Mutations in a minibinder against the Acinetobacter baumannii J517_1871 family lipoprotein

The target was a J517_1871 family lipoprotein from Acinetobacter baumannii, or possibly one domain of it: TTTDLSGFWTGNNGPYGVTYSFNKDGTGLMCSSWNGKDSLEKLKIHGDEIILQSGLKQTIKSKTETKLELNVKYYGGGSYQYSPDPKLINASPYCEKALRN

The starting design was a minibinder of 93 residues: QSLEEQLIEIANKSPKLKDSAEYVRSQLKEIIKNEKTATEEDIDKKRDSLNWRAIMLEPQKDKYSPKDRKLMKKLIKIIMKIFKFLKKIKASN

Predicted starting complex, target first:
């Protein structure tokens, strides 16, 4: 694809606030936070896959300037949507702090 | 033993899993309450939400005691049963 993902993208995966940080070189971070259950993982993008340091794989289903849609196949499967959040306004408090530092 | 009773039991037995079990229980109650009126979108959103709950339990498995890991696996099995129920509702409209 030709869409540049670099920057911050925020959405909600159930009760979790989830924010991705993508670097131009294909590396980045995923932050997931809910009620003290916080996670910050390194990631890399390879083709249409996002691979977390834990080994979790997510597939980029679609990406535009305003929307990122990721699929996972684990368990019952899921589809999750994220929007650009360059100022981290929609990020959870934990993720805003973790991703600014 | 009903799924709700099993979720209450997990919440009582495991401080680490309490919030997760309570969340799954709250979602199950909403699914049952709205069973006849749920749209396909409503059902898909419930599946996606519960699925992320299951996924987020996996990375922390090394931090769980043997007791908590057993309860975590039970919680994931309950979530999978809820997925079967959601598929049934989706088929019925």
């Amino acid at each position: 694809t030709t869409t540049d993902l670099s920057g911050f993208w925020t959405g909600n995966n159930g009760p979790y606030g989830v924010t991705y940080s993508f670097n131009k070189d294909g590396t980045g971070l995923m932050c997931s936070s809910w009620n003290g259950k916080d996670s910050l993982e390194k990631l890399k993008i390879h083709g249409d896959e996002i691979i977390l340091q834990s080994g979790l794989k997510q597939t980029i289903k679609s990406k535009t300037e305003t929307k990122l849609e990721l699929n996972v196949k684990y368990y019952g499967g899921g589809s999750y949507q994220y929007s650009p959040d360059p100022k981290l306004i929609n990020a959870s408090p934990y993720c805003e702090k973790a991703l600014r530092n | 033993q009903s799924l709700e009773e099993q979720l209450i039991e997990i919440a009582n037995k495991s401080p680490k899993l309490k919030d997760s079990a309570e969340y799954v229980r709250s979602q199950l109650k909403e699914i049952i309450k709205n069973e006849k009126t749920a749209t396909e979108e409503d059902i898909d959103k419930k599946r996606d939400s519960l699925n992320w709950r299951a996924i987020m339990l996996e990375p922390q498995k090394d931090k769980y005691s043997p007791k908590d890991r057993k309860l975590m696996k039970k919680l994931i099995k309950i979530i999978m049963k809820i997925f079967k129920f959601l598929k049934k509702i989706k088929a019925s409209n």

All structures and changes in binding described here were predicted, and none was measured.

The first variant, P59D+F83Y, was expected to hurt binding badly relative to the start. The binder's loop residue P59 had grazed target E41, while F83 in helix 4 had rested against target Y75 and G76. An aspartate near E41 might have been repelled, but the variant could not be placed reliably on the target, and neither mutation could be singled out. The starting design remained the parent sequence.

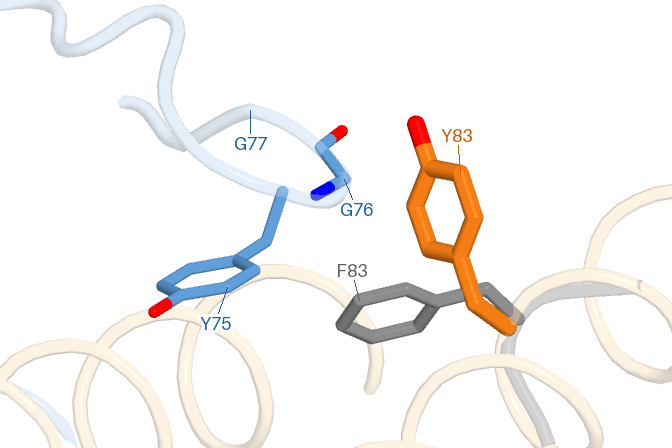
F83Y near target Y75, G76 and G77, overlaid on the parent's pose, with the old side chain gray, the new one orange and target residues blue. Dashes in these pictures mark polar contacts in a single prediction; the discussion ignores those that don't recur across predictions.

Y23L+Q60D was also expected to hurt greatly. In the binder's helix 2, Y23 had lain against target P15 and W34, whereas loop residue Q60 had only brushed target D38. No dependable complex emerged. Aromatic rings fit well against proline and tryptophan, so leucine may have covered them poorly, and the new aspartate may have repelled D38.

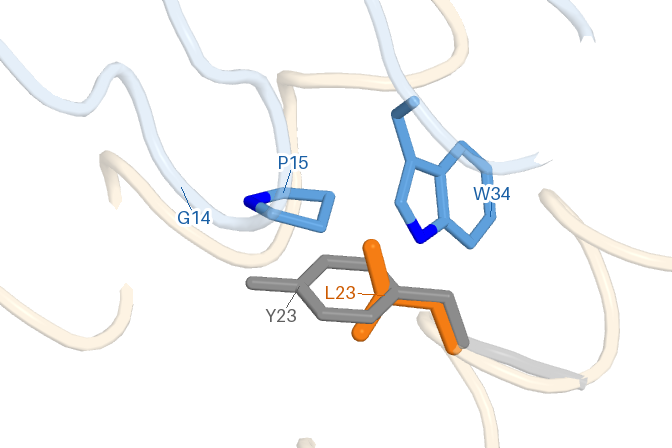
Y23L, superimposed on the parent's pose, with target G14, P15 and W34.

With R47L+R53W, both in helix 3, the expected harm was large. Binder R47 had made marginal contact with target G76 and G77, and R53 had lain along target Y16 and W34, hydrogen bonding to the tyrosine. The variant's position was uncertain, but a rigid indole might not have fitted where the flexible arginine had.

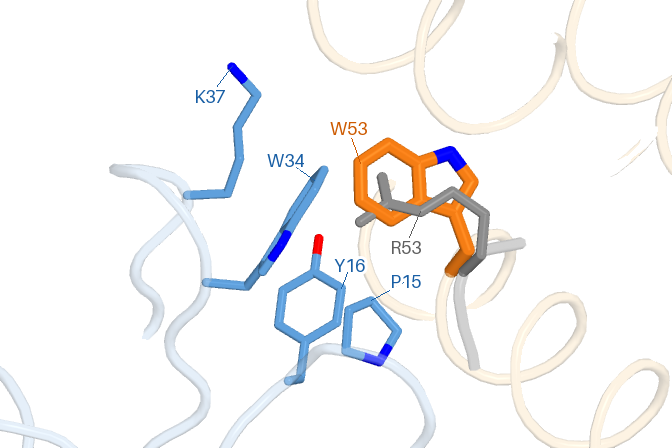
R53W among target P15, Y16, W34 and K37.

N51Q+M80Y was predicted to hurt severely. From helix 3, binder N51 had hydrogen bonded to the target backbone at Y74, G76 and G77, while M80 in helix 4 had leaned on target Y75. Such bonds depend on precise reach, so the longer glutamine may have overshot, or the new tyrosine may have crowded this target loop. There was no trustworthy structure to decide the matter.

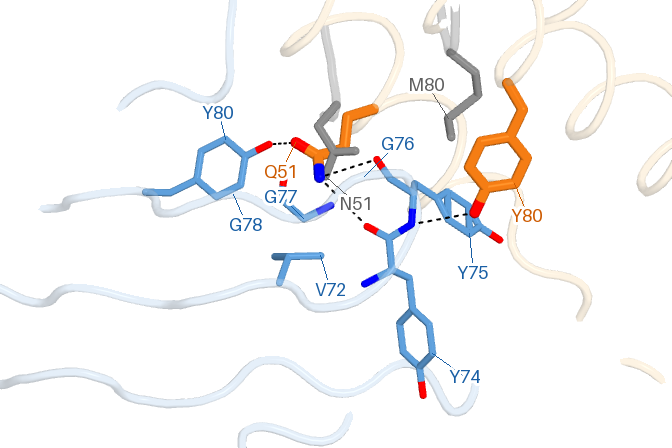
N51Q+M80Y beside target Y74, Y75, G76 and G77.

For D19P+D48F, the prediction was that binding would be badly hurt. Binder D19 in helix 2 had contacted target W34, hydrogen bonded to N35 and formed a salt bridge with K37. Binder D48 in helix 3 had sat against target G78, S79 and Y80, bonding to the S79 backbone. Neither new side chain could supply those polar interactions, and proline can distort a helix, which may explain why no clear binding arrangement was found.

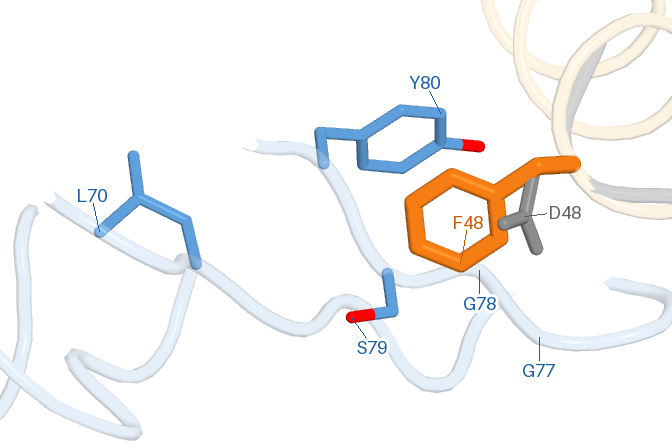
D48F, laid onto the parent's pose, near target G78, S79 and Y80.

S20H+F83W was expected to do substantial harm. Binder S20 had been at the fringe of target W34 and K37, and F83 had met target Y75 and G76. Both replacements were bulkier, so crowding was plausible, although the modelled complex was too uncertain to show it.

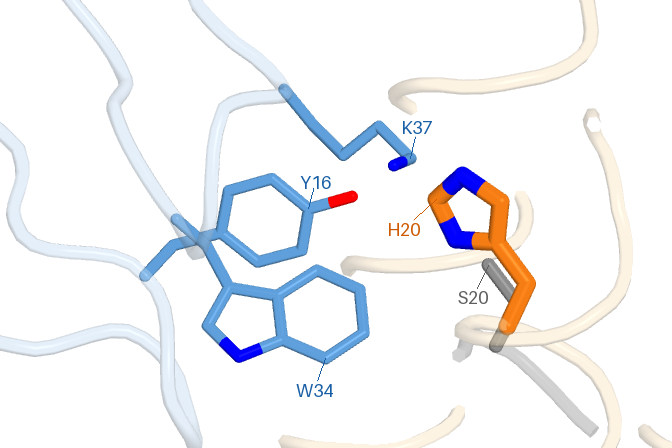
S20H with target Y16, W34 and K37.

Combining R47L+W52F was expected to hurt sharply. Binder R47 had been peripheral, but W52 in helix 3 had nestled among target N13, Y16, V18, M30 and Y80 and hydrogen bonded to S32. Phenylalanine is smaller and lacks the indole's hydrogen bond donor. That suggested a cause, but the variant had no reliable placement, and R47L had already appeared in another poor variant.

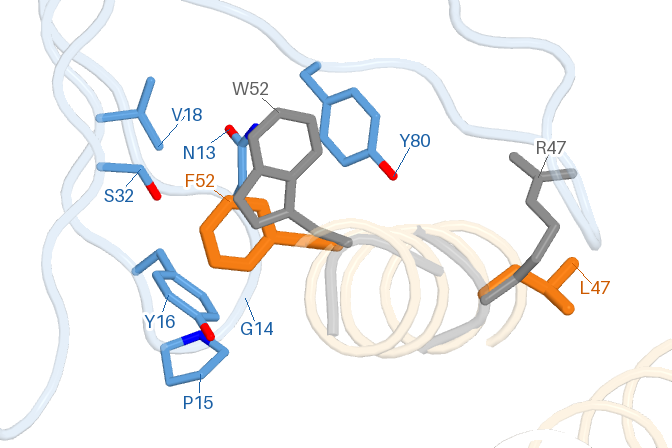
R47L+W52F on the parent's pose, with target N13, Y16, V18, S32 and Y80.

R47L+M80K was likewise predicted to hurt a great deal. Besides changing the binder arginine near target G76 and G77, it put a charged lysine where methionine had offered target Y75 a nonpolar surface. Partly burying that charge could have been costly, though the new contacts could not be established.

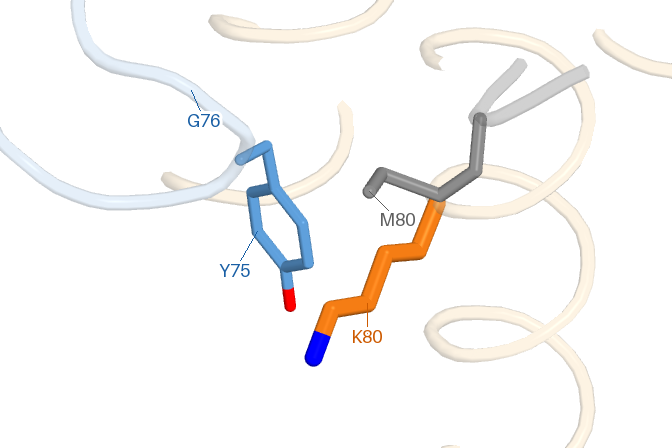
M80K next to target Y75 and G76.

D19E+M80K was expected to hurt heavily as well. Glutamate kept the binder's negative charge near target K37, but its extra length may have spoiled the fit to target W34 and N35. No convincing complex was obtained, and because M80K was again present, the result did not show whether glutamate alone would be tolerated.

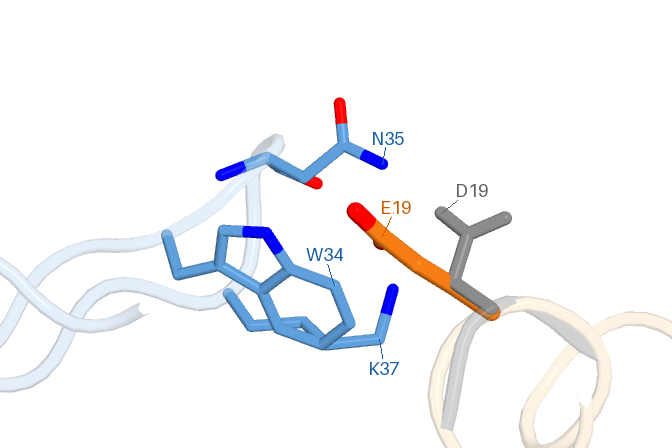
D19E, overlaid on the parent's pose, with target W34, N35 and K37.

The expected damage from D48P+M56Q was large. Binder D48 had bonded to the backbone of target S79, and M56 had rested on target Y16. Proline may have disturbed helix 3, which carried much of the interface, while glutamine offered the tyrosine a more polar neighbor. Where this variant would sit was unresolved.

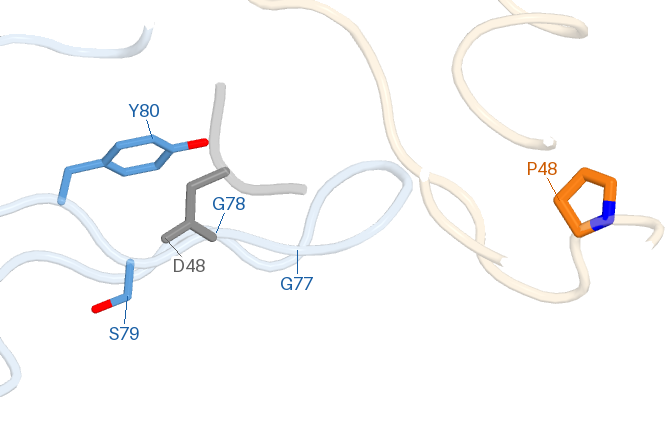
D48P, placed in the parent's pose, beside target G77, G78, S79 and Y80.

N51Q+A54Q was predicted to hurt binding greatly. Both mutations lengthened binder side chains facing the same target loop, where N51 had bonded to the backbone and A54 had fitted against target Y75. Short residues may be needed for so close an approach, but no firm structure confirmed this, and N51Q was never tested alone.

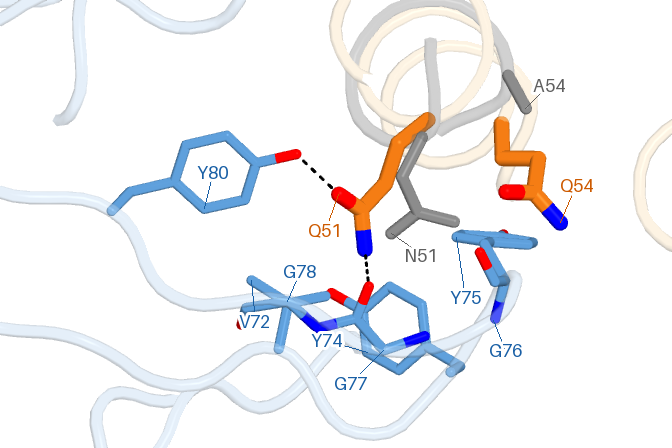
N51Q+A54Q with target Y74, Y75, G76, G77 and Y80.

R47Y+I76Y, too, was expected to hurt badly. Binder R47 had skimmed target G76 and G77, and binder I76 in helix 4 had helped enclose target Y75. The added rings may have obstructed that loop, although the variant's placement was too doubtful to tell.

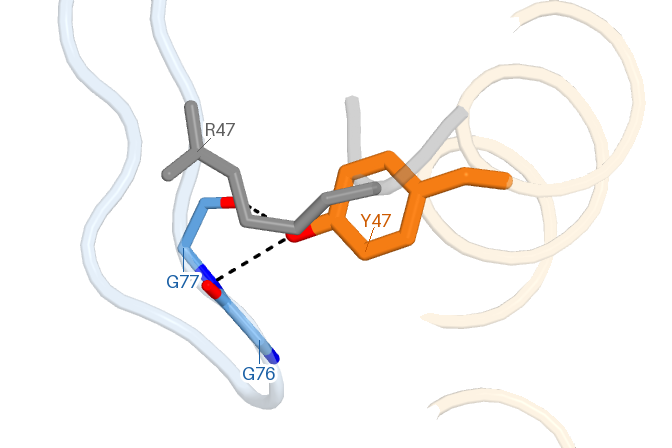
R47Y near target G76 and G77.

Y23W+D48S was expected to help, and it became the parent sequence. Binder W23 kept the tyrosine's contacts with target P15 and W34 and extended to G14. Binder S48 lay less closely against target S79 but still bonded to its backbone, and it kept contact with target G78 and Y80, including the bond from its own backbone to Y80. The broader ring may have covered more surface, and a small neutral serine may have been easier to bury than aspartate. Their contributions could not be separated.

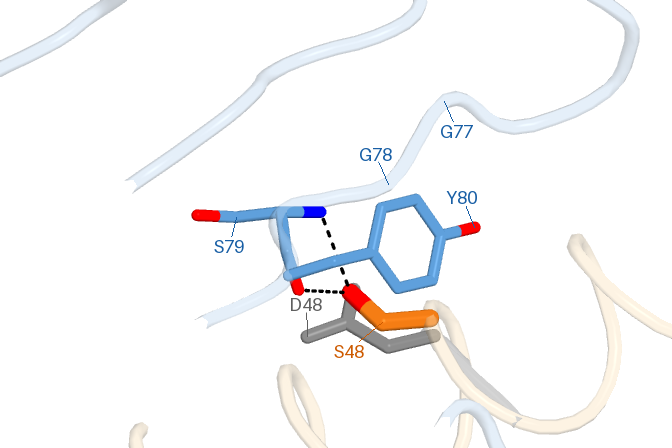
D48S beside target G77, G78, S79 and Y80.

On this new parent sequence, P59L+Q60F was expected to hurt severely. These binder loop positions had hardly engaged the target, and now L59 reached target L56 and F60 met target D38 and S39. Elsewhere, however, binder D19 lost its salt bridge to target K37, W23 left target G14, and S48 left target G78. The new contacts may have come at the price of shifting the binder from a better seat.

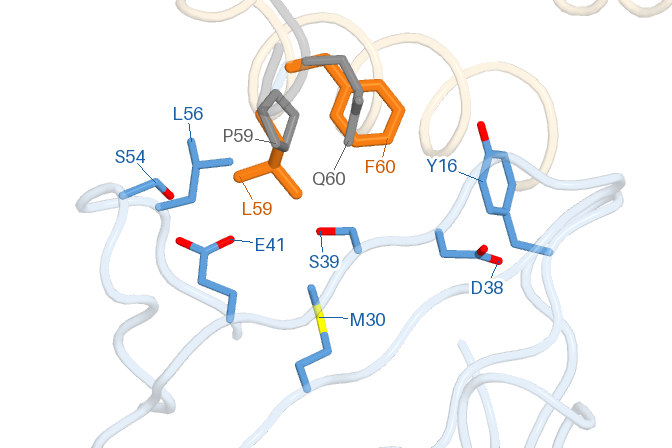
P59L+Q60F with target D38, S39, E41 and L56.

D19N+F83M was predicted to hurt, plainly though less drastically. Binder N19 stayed against target W34 but lost the hydrogen bond to N35 and the salt bridge to K37. Binder M83 only grazed target Y75, where phenylalanine had rested on G76. Binder N51 also traded its bonds to the target G76 and G77 backbone for one to Y75, and S48 lost target G78. New contacts from binder K16 to target K37 and from I55 to target Y74 apparently did not compensate.

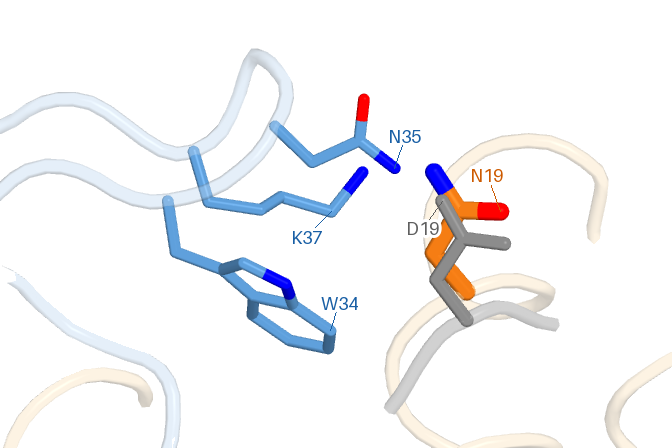
D19N facing target W34, N35 and K37.

Major harm was expected from S48Q+W52F. Binder Q48 retained only its backbone bond to target Y80, giving up serine's bond to S79 and its snug fit against G78 and Y80. Binder F52 stayed in the tryptophan's site but no longer reached target M30 or bonded to S32. Binder R47 and N51 gained bonds to the target Y75 backbone as N51 and F83 lost their hold on G76. Together these changes suggested an underfilled site and a shifted grip on the loop.

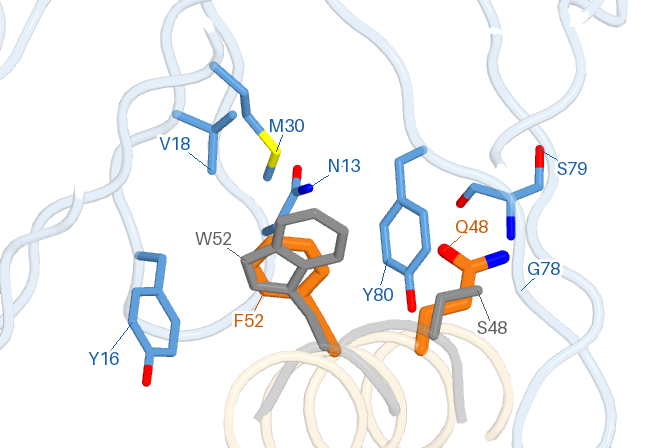
S48Q+W52F among target N13, Y16, V18, M30, S79 and Y80.

K16W+M56Q was expected to hurt greatly. Binder K16 had lightly touched target K37, and W16 found no lasting partner, while Q56 still lay against target Y16 as methionine had. The only other loss was between binder S48 and target G78, so the contacts did not explain the size of the effect.

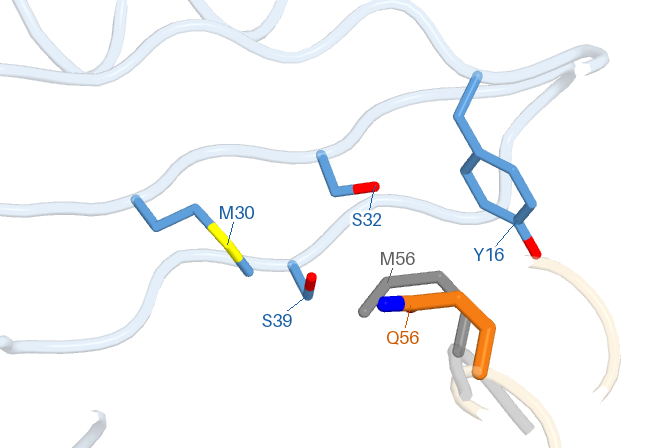
M56Q with target Y16, M30, S32 and S39.

For W23V+R47S, binding was predicted to be badly hurt. Binder W23 had spanned target G14, P15 and W34, and in this parent sequence R47 had hydrogen bonded to the backbone of target G76 and G77. The much shorter replacements probably could not reach those partners, though no reliable complex was available to check.

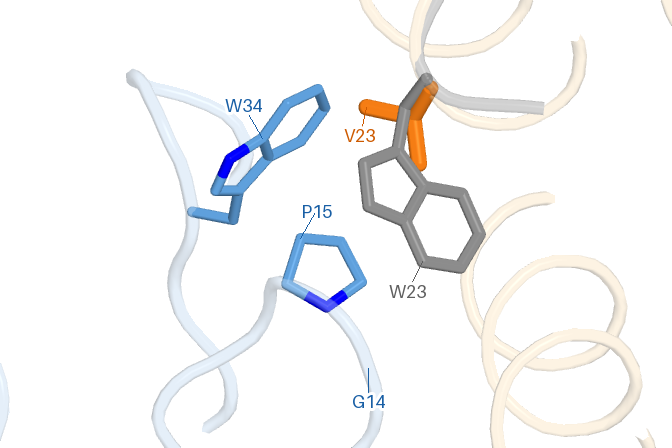
W23V, superimposed on the parent's pose, with target G14, P15 and W34.

S49D+R53M was expected to help greatly, and both mutations were kept. Binder S49 in helix 3 had only brushed target G14, whereas D49 settled against it and hydrogen bonded to its backbone. Binder M53 gave up arginine's hydrogen bond to target Y16 but stayed against Y16 and W34 and added P15. A flexible, nonpolar chain may have suited these rings better than charged arginine or bulky tryptophan, although neither mutation was isolated. The gain came despite the loss of the salt bridge between binder D19 and target K37.

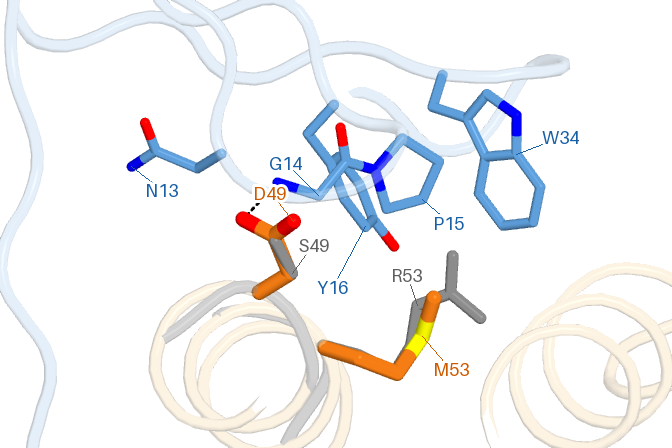
S49D+R53M beside target N13, G14, P15, Y16 and W34.

The best design overall carried Y23W+D48S+S49D+R53M and was predicted to bind far better than the start, with a confidently modelled interface: QSLEEQLIEIANKSPKLKDSAEWVRSQLKEIIKNEKTATEEDIDKKRSDLNWMAIMLEPQKDKYSPKDRKLMKKLIKIIMKIFKFLKKIKASN

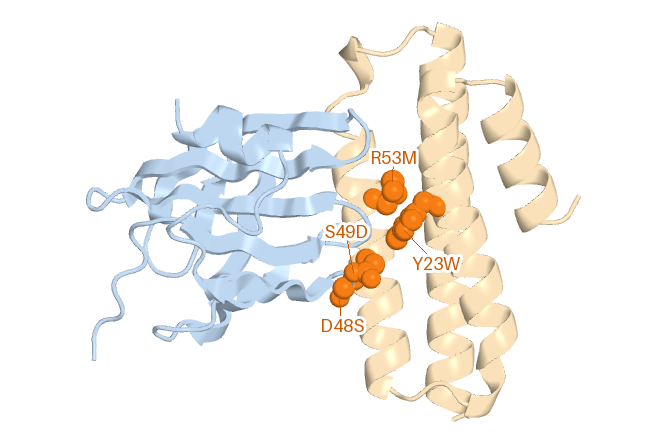
The final complex, with the target pale blue, the binder pale orange and the side chains that differ from the start as orange spheres.

The predictions favored an interface built on binder helix 3, with tryptophan at position 52 filling the site lined by target N13, Y16, V18, M30 and Y80 and bonding to S32. Over target P15 and W34, they favored a broad aromatic ring at binder position 23 and a flexible, nonpolar side chain at 53. Where the target presented backbone, they favored short polar binder residues: S48 for target S79, D49 for target G14, and N51 for target Y74, G76 and G77.

The favored design also kept target Y75 surrounded by binder A54, I55, I76, M80 and F83, with a hydrogen bond from E58. It retained binder M56 against target Y16, R47 bonded to the target G77 backbone, and D19 bonded to target N35, while the salt bridge to K37 appeared dispensable.

Because every variant changed two residues, these preferences remained inferences. The predictions disfavored variants that shrank binder positions 23 or 52, replaced R47, lengthened 48 or 51, put proline into a contacting helix, made 56 or 80 polar, or added bulk around target Y75. They also went against new hydrophobic contacts from binder positions 59 and 60 that came at the expense of the existing interface.